Biochemist: The target is a phage integrase family protein from Pseudomonadota, possibly a single domain. How does a minibinder grip a site where helices adjoin loops rich in proline, leucine and arginine?

The target: MQPLAAVGQSPVPAPWPYKPATKKRRAARVVQTPNPAKTRKTREALGKPGKKSDVLTREQLPAWFAHMRQIQNPAIAAALQTMLLTGARPGEVLSLRWDDINTQWKSIVMRDKVEGERMIPLTPYVAQLLAALPRRNAWVFSSATSASGQLSKPNTPHARACKAAGLEDLTLHGLRRSFSTLTEWLEIPAGPVAQIMGHKPSATAERHYKVRPLDLLRVHHERIEAWILEQAGIDFQATQALPTLRRVQ

The starting binder: GPERWESTFKPGSTDADIRSLAQRFMDLLARQNGYTGPIDYEMQRISDDVVVFRFYINGVLFILRLTREQ

A model of the two together, with the target as the first chain:
């Protein structure tokens, strides 16, 4: 199997305008108030069962990453971290092929069955995760045991690692929601975030559609990645001095 | 015969960290040999202190030995 035959990767991003909205972002999204009259608002900010309770908070990032990085199957560990760090749909991440990864231009083509494809940045930490994976077949996240060669959805190992981390009821889709809520700490414009995540704009917003160039998305996405890793306590430097490489005679 | 190369990895490195480091060395060696494509490799952990990578560049076998820093 050829791990990389990167000829002919032509990004054709799906157009998706976003509608700028009044952005009421709270600096401390999980801050609780002692006033009982604000309990309902606090519950809504922290999420109710269903739509918003399935997210990682800033304070949970160290435990989550520590346990994801302990998962023995490197494809599972890398896929889960990629889901959080890109905000992509779990199926989009699991369906990545090596032909979708361009290490020279630092880009990823994400493909959705319904909404088509988009190009997002290949940010430094994710690049390192993918570079460490065995190149067994065309799939970035491969399995030696599945008939397709593609990694199965890692719901069970994720849930097990989350339970060990003291994190319950966090789903794979919750990682995508977490990307969205965590980026609110950075006050990055909603359009770039939506474009990275592949959010389809509402019909009203289509009249004002704006597709940002990859280099602009990269500025935002690298800042998001660096911030999440910092909150997780991960000491990552995109360019680290290599140890001395010595030829043996 | 095979090209034999050595370097080190930091204490506490995971296998994923070591693979990532090795990939950077493989890319460097590939560029030094005029190759810019993908590199298939095999990783073999010899001990807690020693990991070996085997790969081909332009038909030549390379053996990269990474030893844990003391």
């Amino acid at each position: 199997m050829q791990p990389l035959a990167a000829v002919g990767q032509s990004p054709v991003p799906a157009p998706w305008p976003y509608k700028p909205a009044t952005k009421k972002r709270r600096a401390a999204r999980v801050v609780q108030t002692p006033n009982p009259a604000k309990t309902r608002k606090t519950r809504e900010a922290l999420g109710k069962p269903g739509k918003k309770s399935d997210v990682l908070t800033r304070e949970q990032l160290p435990a989550w990453f520590a346990h994801m990085r302990q998962i023995q199957n490197p494809a599972i560990a890398a896929a889960l971290q990629t889901m959080l760090l890109t905000g992509a749909r779990p199926g989009e991440v699991l369906s990545l092929r090596w032909d979708d990864i361009n290490t020279q231009w630092k880009s990823i083509v994400m493909r959705d069955k319904v909404e088509g494809e988009r190009m997002i940045p290949l940010t430094p930490y994710v690049a390192q995760l993918l570079a460490a994976l065995p190149r067994r077949n065309a799939w970035v996240f491969s399995s030696a045991t599945s008939a397709s060669g593609q990694l199965s959805k890692p719901n069970t190992p994720h849930a097990r690692a989350c339970k060990a981390a003291g994190l319950e009821d966090l789903t794979l889709h919750g990682l995508r929601r977490s990307f969205s809520t965590l980026t609110e700490w950075l006050e990055i414009p909603a359009g770039p975030v939506a474009q990275i995540m592949g959010h389809k704009p509402s019909a009203t917003a289509e009249r004002h559609y704006k597709v940002r160039p990859l280099d602009l998305l990269r500025v935002h996405h690298e800042r998001i990645e660096a911030w999440i890793l910092e909150q997780a306590g991960i000491d990552f430097q995109a360019t680290q001095a290599l140890p001395t490489l010595r030829r043996v005679q | 015969g095979p090209e034999r190369w050595e370097s080190t990895f930091k204490p506490g490195s995971t296998d994923a960290d070591i693979r990532s480091l090795a990939q950077r060395f493989m890319d460097l060696l590939a560029r030094q040999n005029g190759y810019t494509g993908p590199i298939d490799y095999e990783m073999q952990r010899i001990s807690d202190d020693v990991v070996v990578f085997r790969f081909y560049i332009n038909g030549v076998l390379f053996i990269l030995r990474l030893t844990r820093e003391q």

Structural biologist: It has to cover nonpolar surfaces while accommodating charges and exposed backbone. Initially, its first strand pairs with target R246 and V248, and its helix lies against target Q128, A131, A132 and L242. All structures and outcomes here are computed, not measured, with each change judged by how a model rates the interface.

Biochemist: What does E6F/R24E/P38L do?

Structural biologist: E6 makes a backbone hydrogen bond and a salt bridge with target R246, R24 bonds to the Q240 backbone, and P38 grazes R135. The design is predicted to be deleterious. The model cannot place it reliably, so no contacts explain the result.

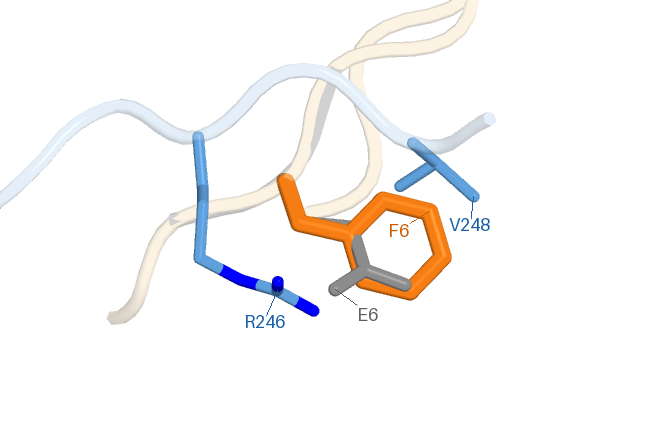
E6F laid onto the earlier pose near target R246 and V248, with the old side chain gray, the new orange and target residues blue. In every panel, a dashed line is a polar contact in that particular model; a bond that most other predictions lack is treated as absent in the text.

Biochemist: And S20V/Q23T/R24K?

Structural biologist: S20 rests on target Q128 and Q23 on A131, while R24 also covers L242. This ranks far higher and becomes the template. V20 and K24 retain Q128 and L242, and T23 moves to A132. In the shifted pose, binder I39 gains a backbone bond to target R135 and Y41 meets P134. That loop anchoring may help, though no single change can be credited.

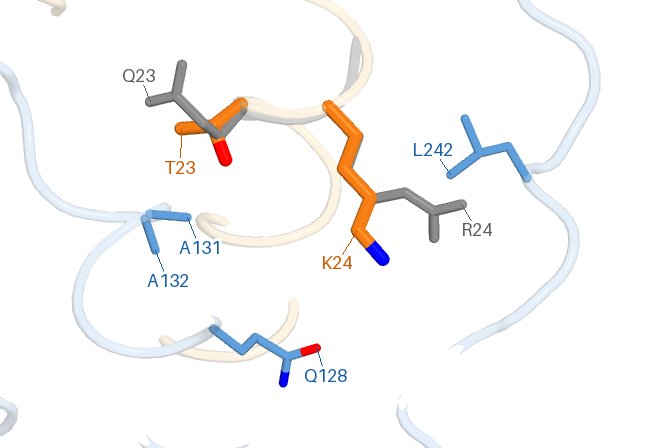
R24K and Q23T near target A131, A132 and L242, with the old binder laid onto the new pose.

Biochemist: What about L28F/M43F?

Structural biologist: L28 brushes target L242, and M43 has no steady partner. The calculation strongly disfavors the pair. F28 reaches target L245, but the binder loses its contacts with R135, P134 and P74. The bulky rings may displace it.

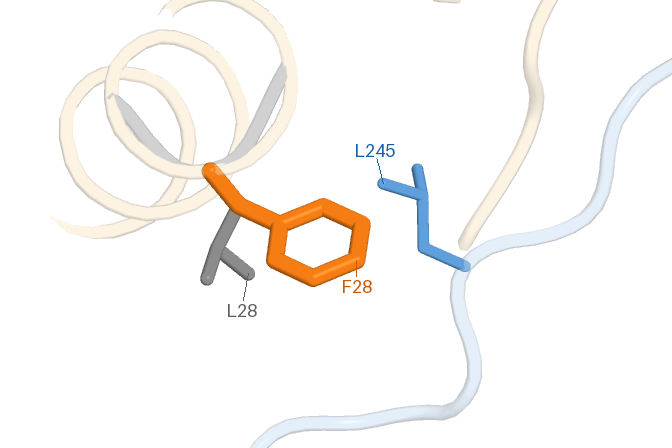
L28F near target L245, with the old binder laid onto the new pose.

Biochemist: How does A16W/F25G fare?

Structural biologist: A16 makes no lasting contact, whereas F25 lies on target L242, P243 and L245. We expect a stronger binder, and it becomes the template. W16 nestles against target P74, A77, A78, L129 and A132, while G25 hardly reaches the target. Covering that nonpolar patch with an indole plausibly outweighs losing the phenyl ring, although neither change appears alone.

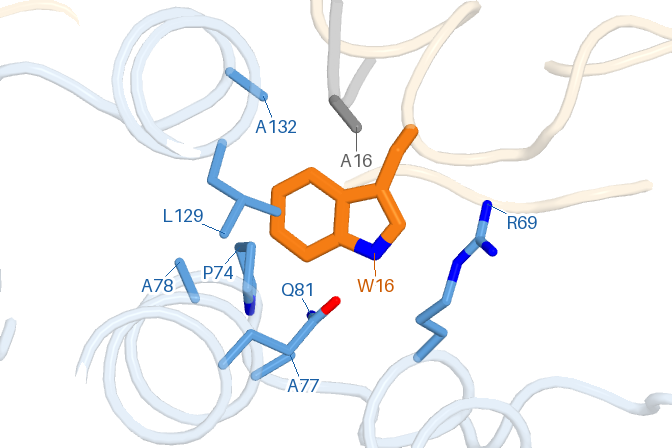
A16W among target P74, A77, A78, L129 and A132.

Biochemist: What happens with S7F/I39W/D40Q?

Structural biologist: S7 bonds to the backbone of target T244, I39 to that of R135, and D40 forms a salt bridge with R136. The set is predicted to be very damaging. F7 covers target P243 and L245, W39 bonds to both arginines' backbones, and Q40 hydrogen-bonds to R136. These gains apparently fail to replace the serine's bond, the salt bridge and binder L64's lost contact with L245.

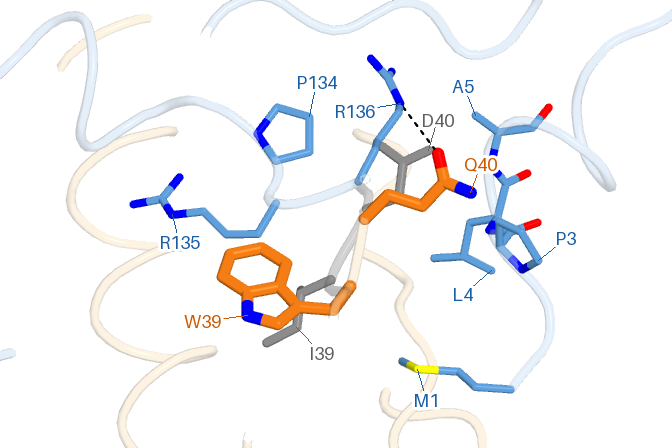
D40Q and I39W near target P134, R135 and R136.

Biochemist: And R4K/E6K?

Structural biologist: R4 pairs with the backbone of target V248, and E6 with that of R246, alongside its salt bridge. The prediction is neutral, so the template stays. Both lysines keep the backbone bonds and lie against V248. The salt bridge therefore looks dispensable, probably because main-chain pairing holds this strand.

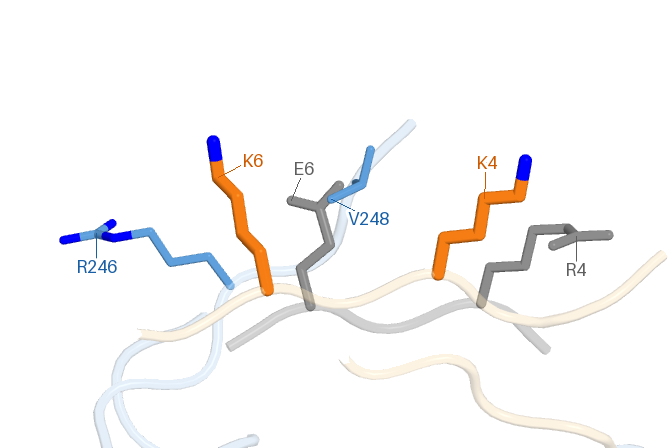
E6K and R4K beside target R246 and V248.

Biochemist: What of D15E/Q32Y/Y41H?

Structural biologist: D15 and Q32 lack steady partners, while Y41 bonds to the backbone of target A132 and rests on P134. This ranks far lower, with no trustworthy pose. Histidine may be too short to replace the tyrosine's bond, but that is conjecture.

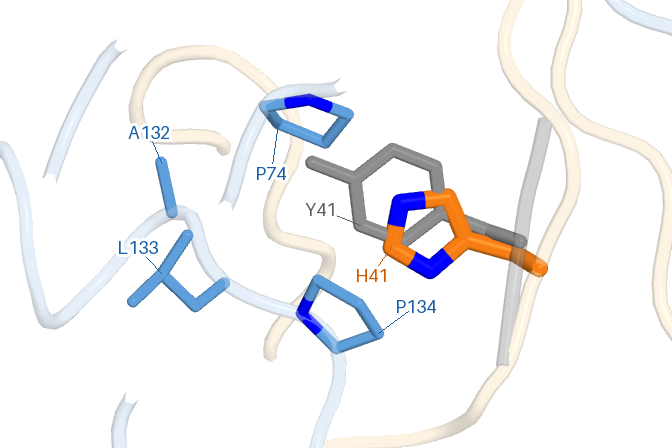
Y41H laid onto the earlier pose near target A132, L133 and P134.

Biochemist: How about D17I/R19T/G34A?

Structural biologist: D17 hydrogen-bonds to target Q128, R19 lies across P74 and A132, and G34 skims S10 and P11. A much weaker binder is expected. I17 only grazes target R69 and T239, T19 keeps just A132, and A34 has no steady partner. Binder P38 and D40 also leave R136. Losing a polar bond and the cover over P74 may both contribute.

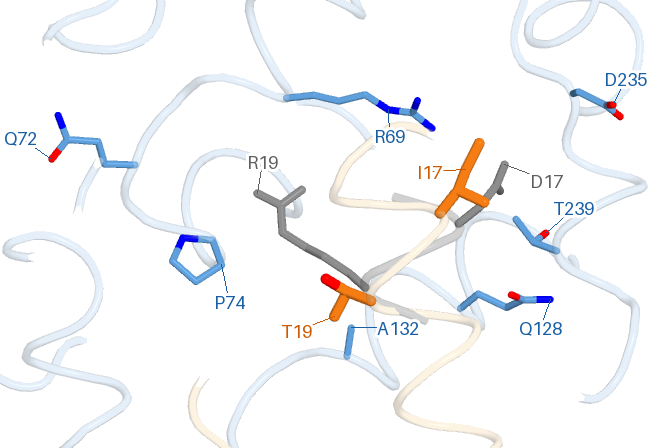
R19T and D17I near target R69, P74, Q128 and A132.

Biochemist: Where does L28Q/Q32A land?

Structural biologist: L28 is only lightly against target L242, and Q32 has no regular contact. The pair is predicted to be beneficial and becomes the template. Q28 settles on target L245, while A32 stays clear. Binder D17 gains a salt bridge with target R69, and K24 a bond to the Q240 backbone. Reseating the helix may help, but both bonds also appear with the neutral R4K/E6K, so they cannot be the whole explanation.

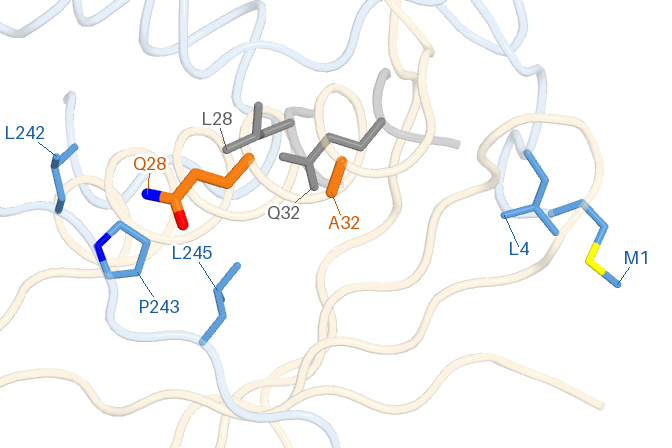
L28Q and Q32A near target L242, P243 and L245.

Biochemist: What does K24I/P38L do?

Structural biologist: In this template, K24 bonds to the backbones of target T239, Q240 and A241 and lies on L242 and P243. P38 rests on R135. The calculation disfavors the design. L38 adds target N137, but I24 retains only P243. Isoleucine's side chain cannot donate hydrogen bonds to backbone carbonyls, a likely cost.

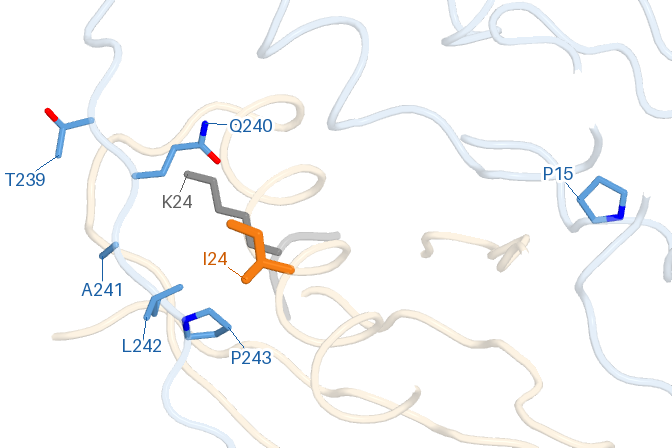
K24I near target T239, Q240, A241 and P243.

Biochemist: And D40G/Y41M?

Structural biologist: D40 leans on target R136, while Y41 bonds to A132 and covers L133 and P134. The predicted effect is severely deleterious. G40 makes a backbone bond to target R135, but M41 scarcely reaches P134 and R135. Methionine lacks both ring and hydroxyl, and glycine may also loosen the loop.

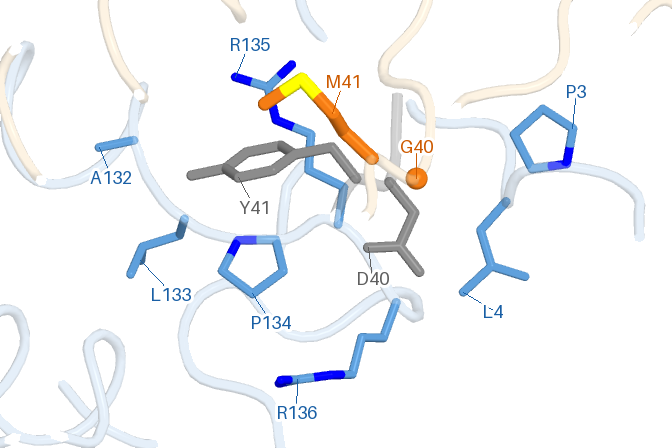
D40G and Y41M near target A132, P134, R135 and R136.

Biochemist: What about K24D/E42N/L64F?

Structural biologist: K24 holds the backbone of target T239 through A241, E42 has no steady partner, and L64 touches L245. This ranks much lower. D24 just brushes target L242, N42 meets the target's own W16, and F64 stays on L245. The binder's salt bridge to R69 also goes. A short carboxylate probably suits those carbonyls poorly.

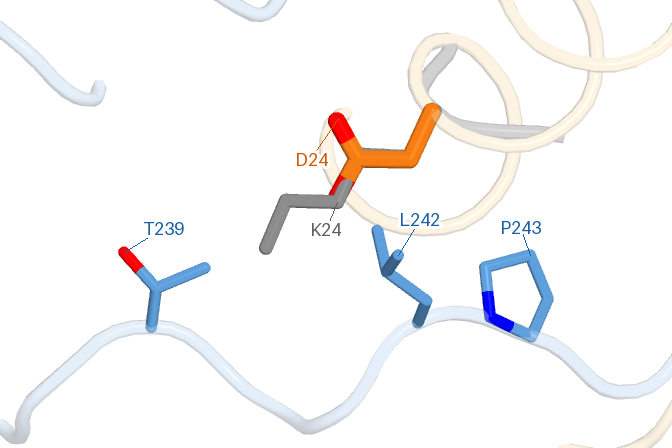
K24D near target T239, L242 and P243, with the old binder laid onto the new pose.

Biochemist: How does R4T/Y41I/R54N do?

Structural biologist: R4 pairs with target V248, Y41 spans A132 through P134, and R54 has no lasting contact. The design is heavily disfavored by the calculation. T4 preserves the pairing and N54 stays clear, but I41 keeps only P134. Binder D17 and K24 lose bonds too. The missing tyrosine is again a suspect.

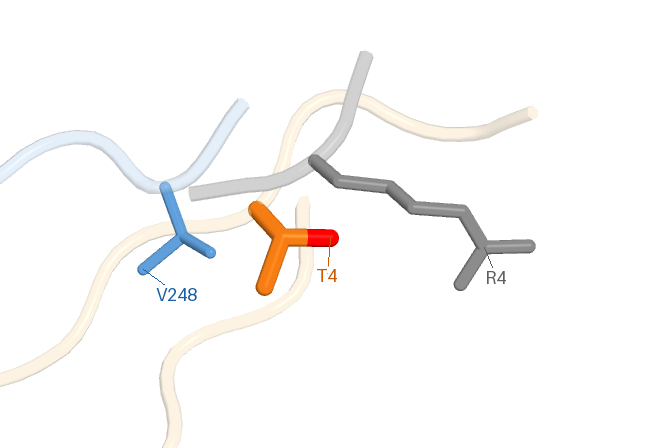
R4T beside target V248.

Biochemist: And R19I/E42Q?

Structural biologist: R19 rests on target P74, and E42 has no steady partner. Both changes together are predicted to be tolerated, leaving the template as it is. I19 still covers P74, and Q42 stays clear. Position 19 seems to need nonpolar reach more than charge, consistent with the shorter threonine missing that proline.

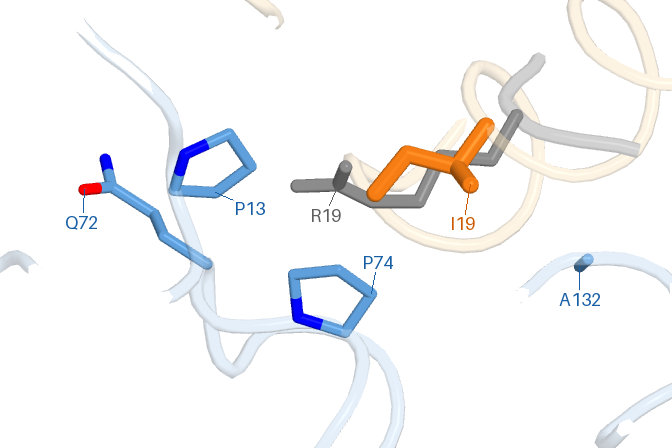
R19I near target P74 and A132.

Biochemist: What happens with G25D/Q28M/L29F?

Structural biologist: G25 skims target P243 and L245, while Q28 and L29 both lie on L245. The expected binding is far weaker. D25 and F29 press on L245, M28 moves to L242, and binder S7 loses its bond to T244. A carboxylate against leucine, or crowding from the ring, could be responsible.

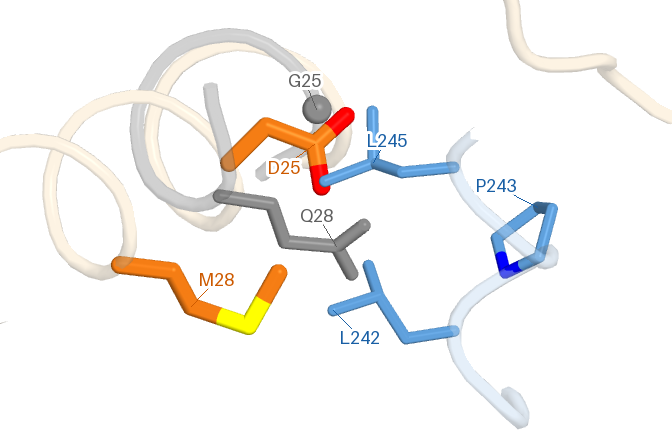
Q28M and G25D near target L242, P243 and L245.

Biochemist: Which design ranks highest overall?

Structural biologist: The one carrying A16W/S20V/Q23T/R24K/F25G/L28Q/Q32A. It ranks far above the start, with a confidently predicted interface.

Its sequence: GPERWESTFKPGSTDWDIRVLATKGMDQLARANGYTGPIDYEMQRISDDVVVFRFYINGVLFILRLTREQ

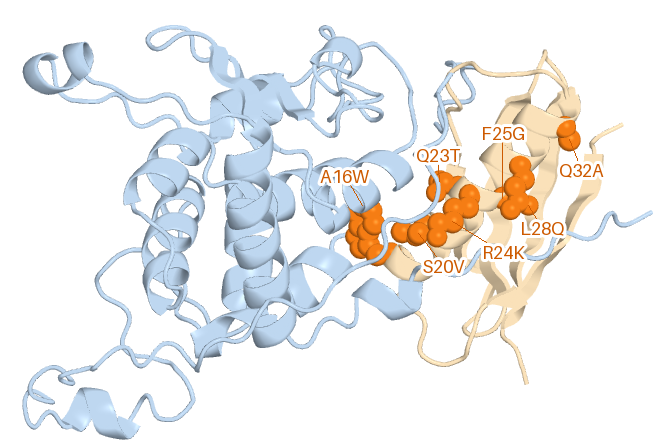
The final complex, with the target pale blue, the binder pale orange and side chains that differ from the start as orange spheres.

Biochemist: So what does this target want from a binder?

Structural biologist: The predictions favor a strand whose positions 4 and 6 pair with target V248 and R246, with W5 against L245 through R247 and a serine at 7 bonding to T244. On the binder's helix, they favor tryptophan at 16 for the patch around target P74 and L129, aspartate at 17 for R69, and enough reach at 19 to cover P74. Compact V20 and T23 sit against target Q128 and A132, and lysine at 24 supplies a long hydrogen-bond donor for T239 through A241. Binder Q28, L29 and L64 surround target L245. In the binder's loop, I39 pairs with target R135, D40 meets R136, and Y41 offers a ring to P134 and a hydroxyl to A132.

The calculations argue against acidic or purely nonpolar residues at 24, replacing Y41 or D40, and aspartate at 25 or new phenylalanines around target L245. Since changes always come in groups, each single-position preference remains an inference.